Mutating an antibody Fv against ZapA

Our target is the cell division protein ZapA: MMSNVTLKIGGRQYAVACADGEEEHISELGQLIDDKIASMGPAGAQNESRALLFAALLMADELHEARNNRAKAAATAPPSSGPSLAELAPALEQIAQRIENLATRVENT

We start from this heavy chain (HC) and light chain (LC), each numbered sequentially: VH: EVQLQESGPGLVQPSQSLSITCTVSGFSSIFDEDHWVRQSPGKGLEWLGVISVDGYTVYNAAFISRLSISKDNSKSQVFFKMNSLQTNDTAIYFCVRSDVIRRYADYWGQGTLVTVSA VL: DVLMTQTPLSLPVSLGDQASISCRSSQTLQDSSGINLLEWYLQKPGQSPKLLIYKASNRFSGVPDRFSGSGSGTDFTLKISRVEAADLGVYYCFQSLHNPYTFGGGTKLEIK

Every structure and binding verdict here comes from computer prediction, and none from measurement.

Mutant 1. We begin with F to S at HC position 31, where the ring rests on target F54 and L57. Predicted binding is essentially unchanged, so the starting design remains the parent. Serine keeps F54 and loses L57, which suggests that second contact is dispensable here.

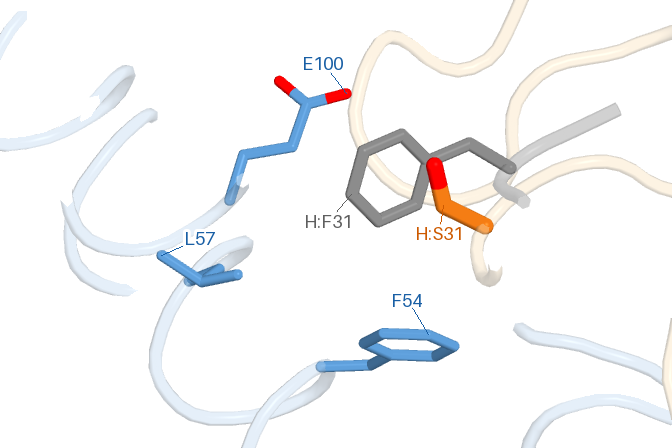
F to S at HC position 31 near target F54 and L57, with old side chains gray, new ones orange and target residues blue. Only one of the repeated predictions is pictured each time, with dashes for its possible hydrogen bonds; the description keeps to bonds found in a majority of the models.

Mutant 2. We combine F to M at HC position 31, E to S at HC position 33, and K to R at LC position 55. F31 lies against target F54 and L57, E33 grazes target M40 and A43, and K55 brushes target D61 and E65. This mutant is predicted to bind worse. It has no reliable placement, so we cannot trace the cause.

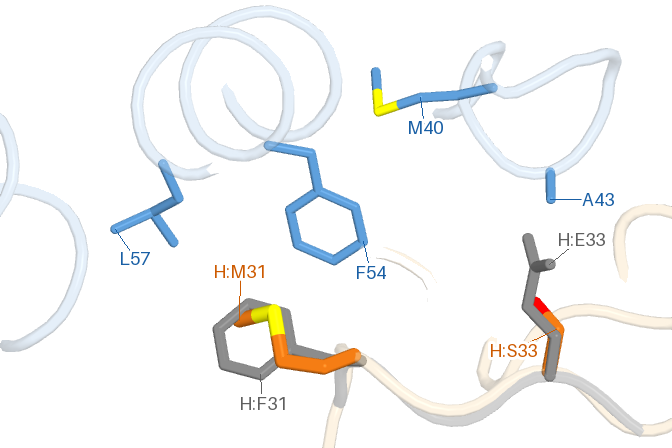
HC mutations F to M at position 31 and E to S at position 33, overlaid on the parent's pose near target M40, A43, F54 and L57.

Mutant 3. Now take F to H at HC position 31, T to I at HC position 57, and K to S at LC position 55. F31 and K55 sit as before, and T57 just reaches target P42. Together they are expected to reduce affinity sharply, and the docking becomes uncertain. Removing a positive charge near target D61 and E65 may contribute.

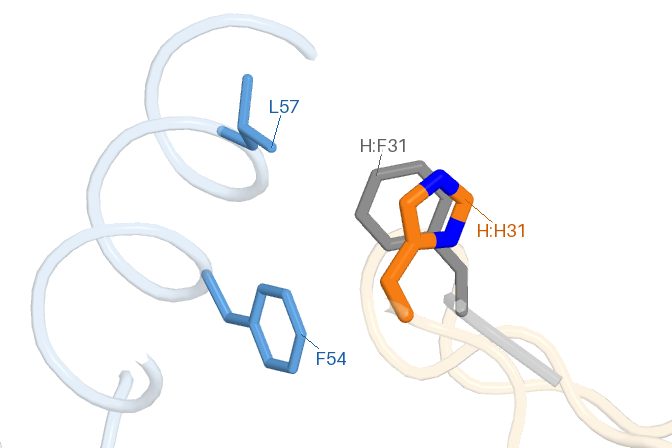
F to H at HC position 31, beside target F54 and L57.

Mutant 4. Next is S to W at LC position 32, which sits against target D35. The mutation is predicted to be severely damaging. No dependable binding mode emerges, probably because the bulky indole cannot fit where serine does.

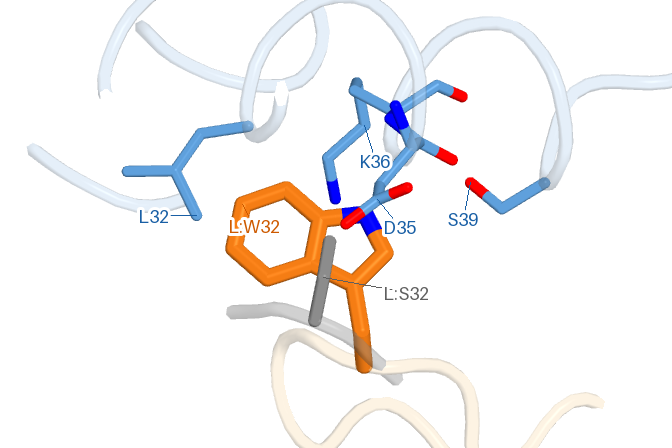
S to W at LC position 32, with target L32, D35, K36 and S39.

Mutant 5. In the LC, we pair S to D at position 33 with K to R at position 55. S33 hydrogen bonds to target K36, while K55 skims target D61 and E65. The pair comes out far behind in the prediction, with no settled pose. Aspartate might suit K36, but it could also be repelled by nearby target E62.

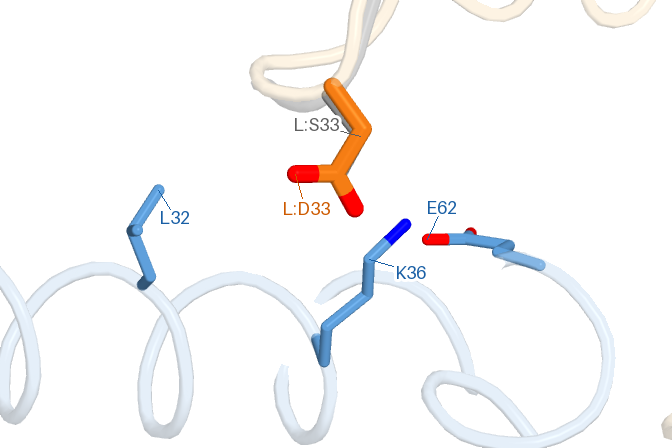
S to D at LC position 33, overlaid on the parent's pose near target L32, K36 and E62.

Mutant 6. Consider V to F at HC position 100, which nestles against target M40 and F54. This is predicted to be tolerated, without gain, so the parent stays. The ring additionally reaches target A43 and L58, but HC I30 and I101 lose touch with F54. The extra bulk seems simply to trade contacts.

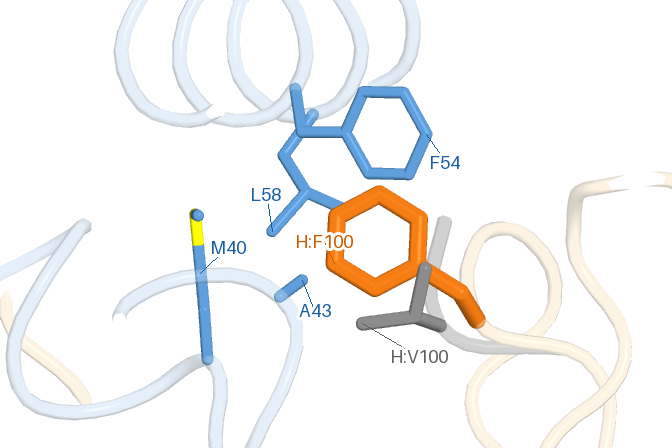
V to F at HC position 100, among target M40, A43, F54 and L58.

Mutant 7. Here the HC receives V to M at position 58 and I to M at position 101. V58 leans on target P42, and I101 spans target F54, L57, L58 and D61. Expected affinity holds level, and we keep the parent. M58 adds target G41 while M101 retains only L57 and L58, so a gain and a loss may cancel.

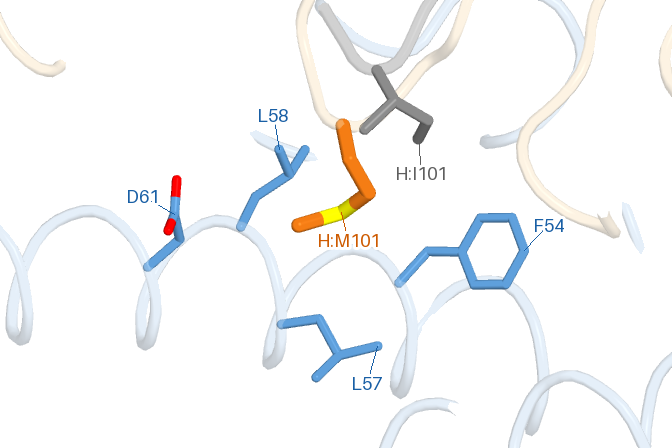
I to M at HC position 101, with target F54, L57, L58 and D61.

Mutant 8. In the third HC loop, we make R to N at position 102 and R to I at position 103. R102 grazes target D61. R103 hydrogen bonds to target S39 and lies along L58, though close to positively charged K36. The mutant is predicted to bind much worse and cannot be placed reliably. Losing two positive charges near the target's acidic stretch, along with the hydrogen bond, is a plausible cause.

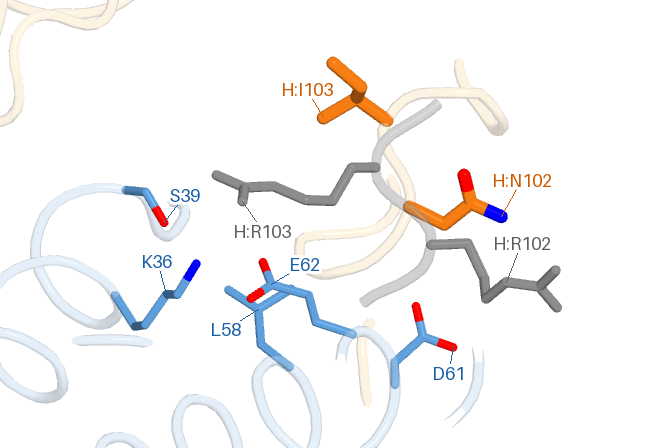
HC mutations R to N at position 102 and R to I at position 103, with target K36, S39, L58, D61 and E62.

Mutant 9. We try E to L at HC position 33 and D to P at HC position 106. E33 lightly touches target M40 and A43, and D106 makes no lasting target contact. This combination is predicted to be advantageous and becomes the parent. L33 brushes M40, P42 and A43, P106 still has no steady partner, and LC N58 gains a hydrogen bond to target E65. Leucine may suit that nonpolar patch better than an acid, though proline could equally help by shaping its loop.

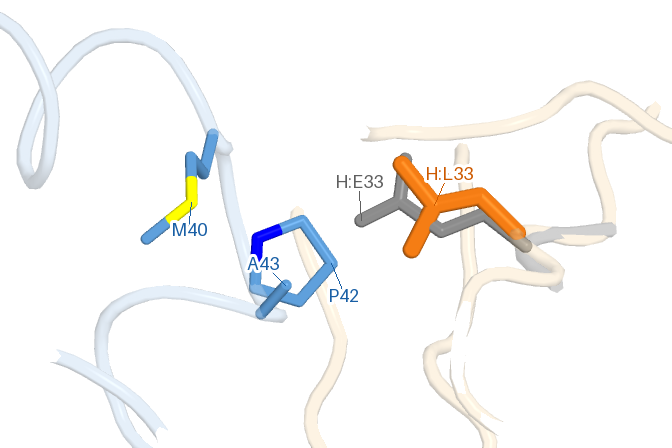
E to L at HC position 33 near target M40, P42 and A43, with the parent overlaid on the mutant's pose.

Mutant 10. We turn to V to L at HC position 58, where valine rests on target P42. Leucine comes out ahead in the prediction, and we carry it forward. It makes only glancing contact with target G41 and P42, so the contacts do not explain the gain.

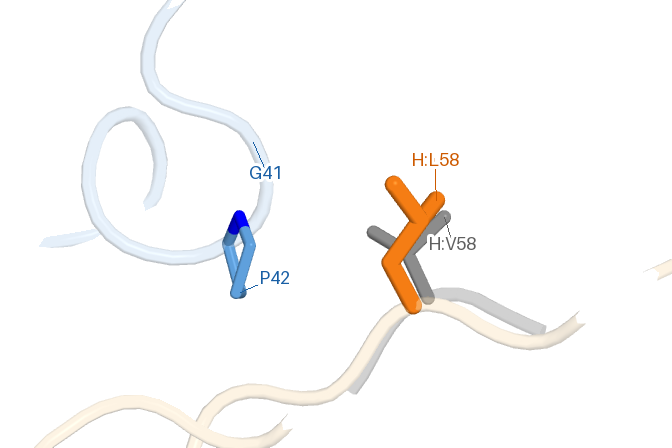
V to L at HC position 58, beside target G41 and P42.

Mutant 11. The mutations are S to Y at HC position 52, Y to F at HC position 56, and D to E at LC position 31. S52 touches target P42, and Y56 covers target P42, A45 and Q46. D31 forms a salt bridge with target K36, near negatively charged E62. Predicted affinity falls steeply, and the pose is unresolved. Tyrosine may crowd P42, but either subtler mutation could also matter.

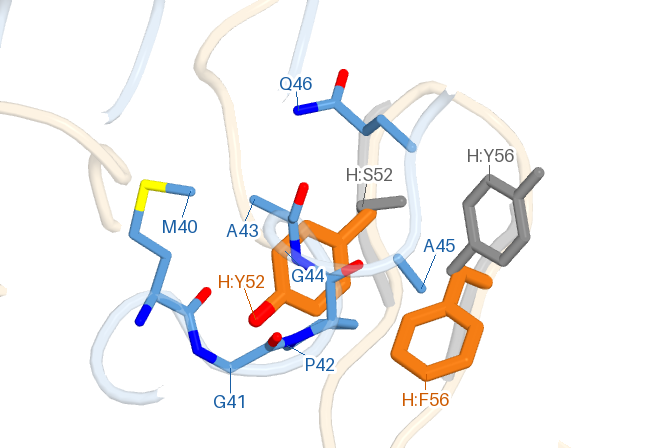
HC mutations S to Y at position 52 and Y to F at position 56, overlaid on the parent's pose along target M40 through Q46.

Mutant 12. Take Y to G at HC position 56, with D to A at LC position 31 and S to R at LC position 32. Y56 covers the target's P42 loop, D31 pairs with target K36, and S32 hydrogen bonds to target D35. The set is predicted to be heavily damaging. G56 only skims P42 and Q46, and A31 has no steady partner. R32 gains a salt bridge with D35, and HC L33 and V100 settle against target A43, but these apparently cannot compensate.

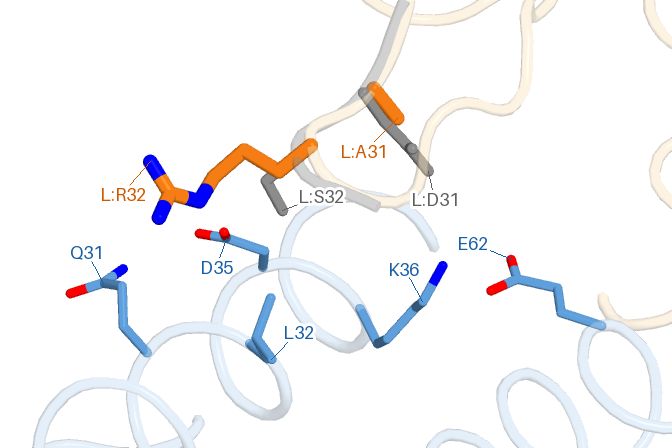
LC mutations D to A at position 31 and S to R at position 32, with target Q31, L32, D35, K36 and E62.

Mutant 13. We combine L to R at HC position 33 with I to N at LC position 35. L33 brushes target M40, P42 and A43, and I35 lies against target E62. The prediction puts this mutant far behind, without a trustworthy pose. Both sites lose hydrophobic side chains, and arginine's charge may be awkward beside that nonpolar patch.

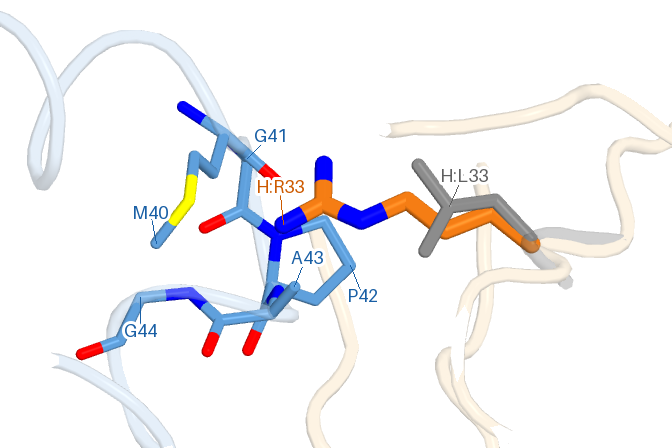
L to R at HC position 33, overlaid on the parent's pose along target M40 through G44.

Mutant 14. Now come S to G at HC position 52, D to V at LC position 31, and I to L at LC position 35. The old residues meet target P42, K36 and E62, respectively. We get much worse predicted binding, and the Fv shifts. G52 and L35 have no steady contacts, V31 merely grazes target A38, and HC I30 leaves target F54. Losing the K36 salt bridge is a suspect, as in mutant 12, though neither isolates it.

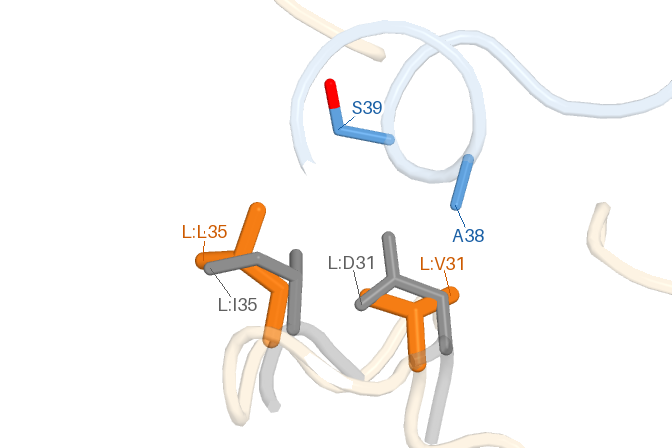
LC mutations D to V at position 31 and I to L at position 35 near target A38 and S39, with the parent overlaid on the mutant's pose.

Mutant 15. Next is I to E at HC position 30, which rests on target F54. The prediction shows no real change, and the parent stands. E30 forms a salt bridge with target R50 while HC D54 loses its own, so one acid seems just to replace another.

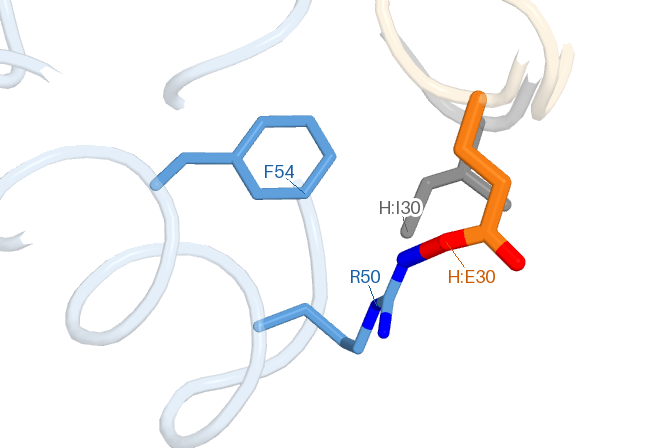
I to E at HC position 30, with target R50 and F54.

Mutant 16. We repeat I to E at HC position 30, adding D to H at HC position 99 and L to V at LC position 29. Of the old residues, only I30 has a steady contact, with target F54. The trio is expected to enhance affinity and becomes the parent. E30 again takes over target R50, H99 and V29 make no steady contacts, and LC S33 loses a hydrogen bond to target E62. Since E30 alone is neutral, the gain appears to need at least one companion, perhaps acting through loop shape or overall charge.

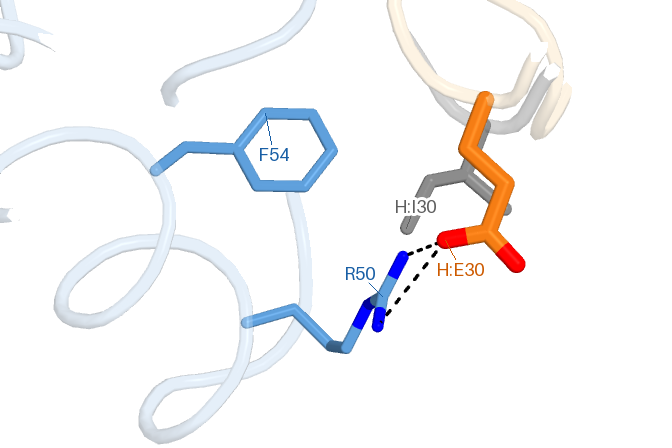
I to E at HC position 30 in the triple mutant, beside target R50 and F54.

Mutant 17. We return to the ring lying on target F54 and L57, with F to I at HC position 31. This mutant is predicted to bind worse. I31 keeps only F54, and HC V100 moves from F54 to target A43. Serine also loses L57 yet is tolerated in the starting design, so the cost may reflect the disturbed V100 packing or the changed parent.

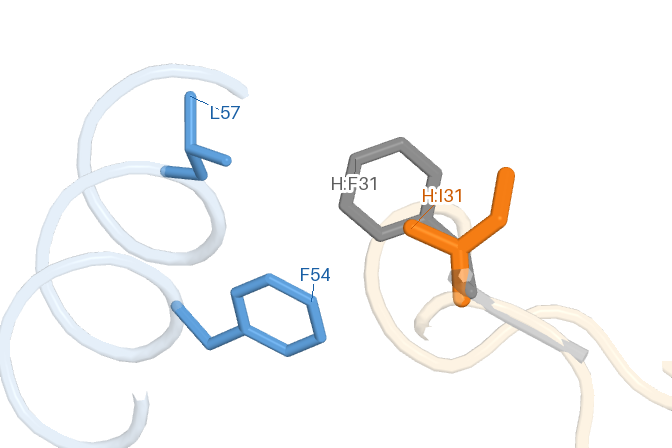
F to I at HC position 31, with target F54 and L57.

Mutant 18. In the HC, we make F to M at position 31 and L to Y at position 33. F31 meets target F54 and L57, and in this parent L33 rests on target P42. The pair is expected to reduce affinity. M31 only brushes F54 and L57. Y33 holds P42, while HC Y56 loses it and hydrogen bonds to the backbone of target A45. Looser packing at either site could be responsible.

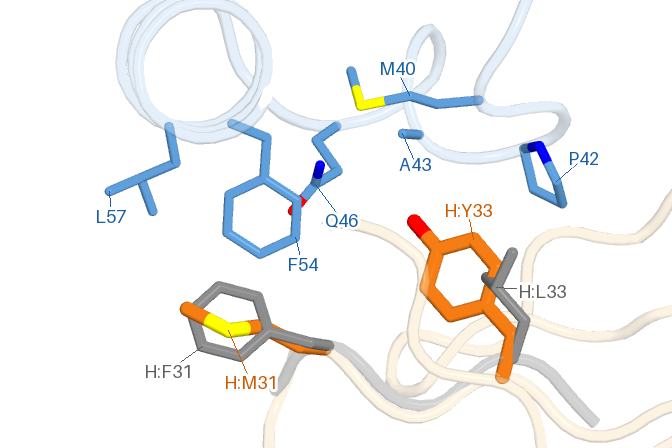
HC mutations F to M at position 31 and L to Y at position 33, with target M40, P42, A43, Q46, F54 and L57.

The best design overall is mutant 16, which is predicted to bind far better than the start. It carries HC E30, L33, L58, H99 and P106, plus LC V29: VH: EVQLQESGPGLVQPSQSLSITCTVSGFSSEFDLDHWVRQSPGKGLEWLGVISVDGYTLYNAAFISRLSISKDNSKSQVFFKMNSLQTNDTAIYFCVRSHVIRRYAPYWGQGTLVTVSA VL: DVLMTQTPLSLPVSLGDQASISCRSSQTVQDSSGINLLEWYLQKPGQSPKLLIYKASNRFSGVPDRFSGSGSGTDFTLKISRVEAADLGVYYCFQSLHNPYTFGGGTKLEIK

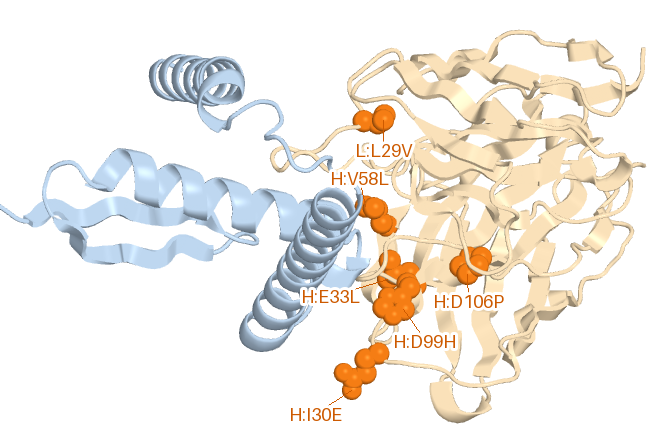
The final complex, with the target pale blue, the binder pale orange and the mutated side chains as orange spheres.

So what does ZapA want from a binder? The predictions favor hydrophobic side chains at HC positions 31, 100 and 101, here F, V and I, over target M40, F54, L57 and L58. Extra bulk at position 100 brings no gain. Around target P42, they favor HC L33, V50, a small S52 and aromatic Y56, with leucine nearby at position 58.

They also favor matching charges around that core. An acid, HC E30, meets target R50, and LC D31 meets target K36. Positively charged HC R102 pairs with target D61, and LC K55 with both D61 and E65. Hydrogen bonds run from HC R103 to target S39, and from LC S32, S33 and N58 to target D35, K36 and E65, respectively, while LC I35 rests on target E62.

The predictions argue most directly against tryptophan at LC position 32 and isoleucine at HC position 31. Mutants that replace LC D31, I35 or K55, HC S52 or Y56, or both arginines at HC positions 102 and 103 also fare badly, though always with several mutations at once. Each improved mutant keeps all of those residues and changes positions with little or no target contact, or one that is neutral on its own.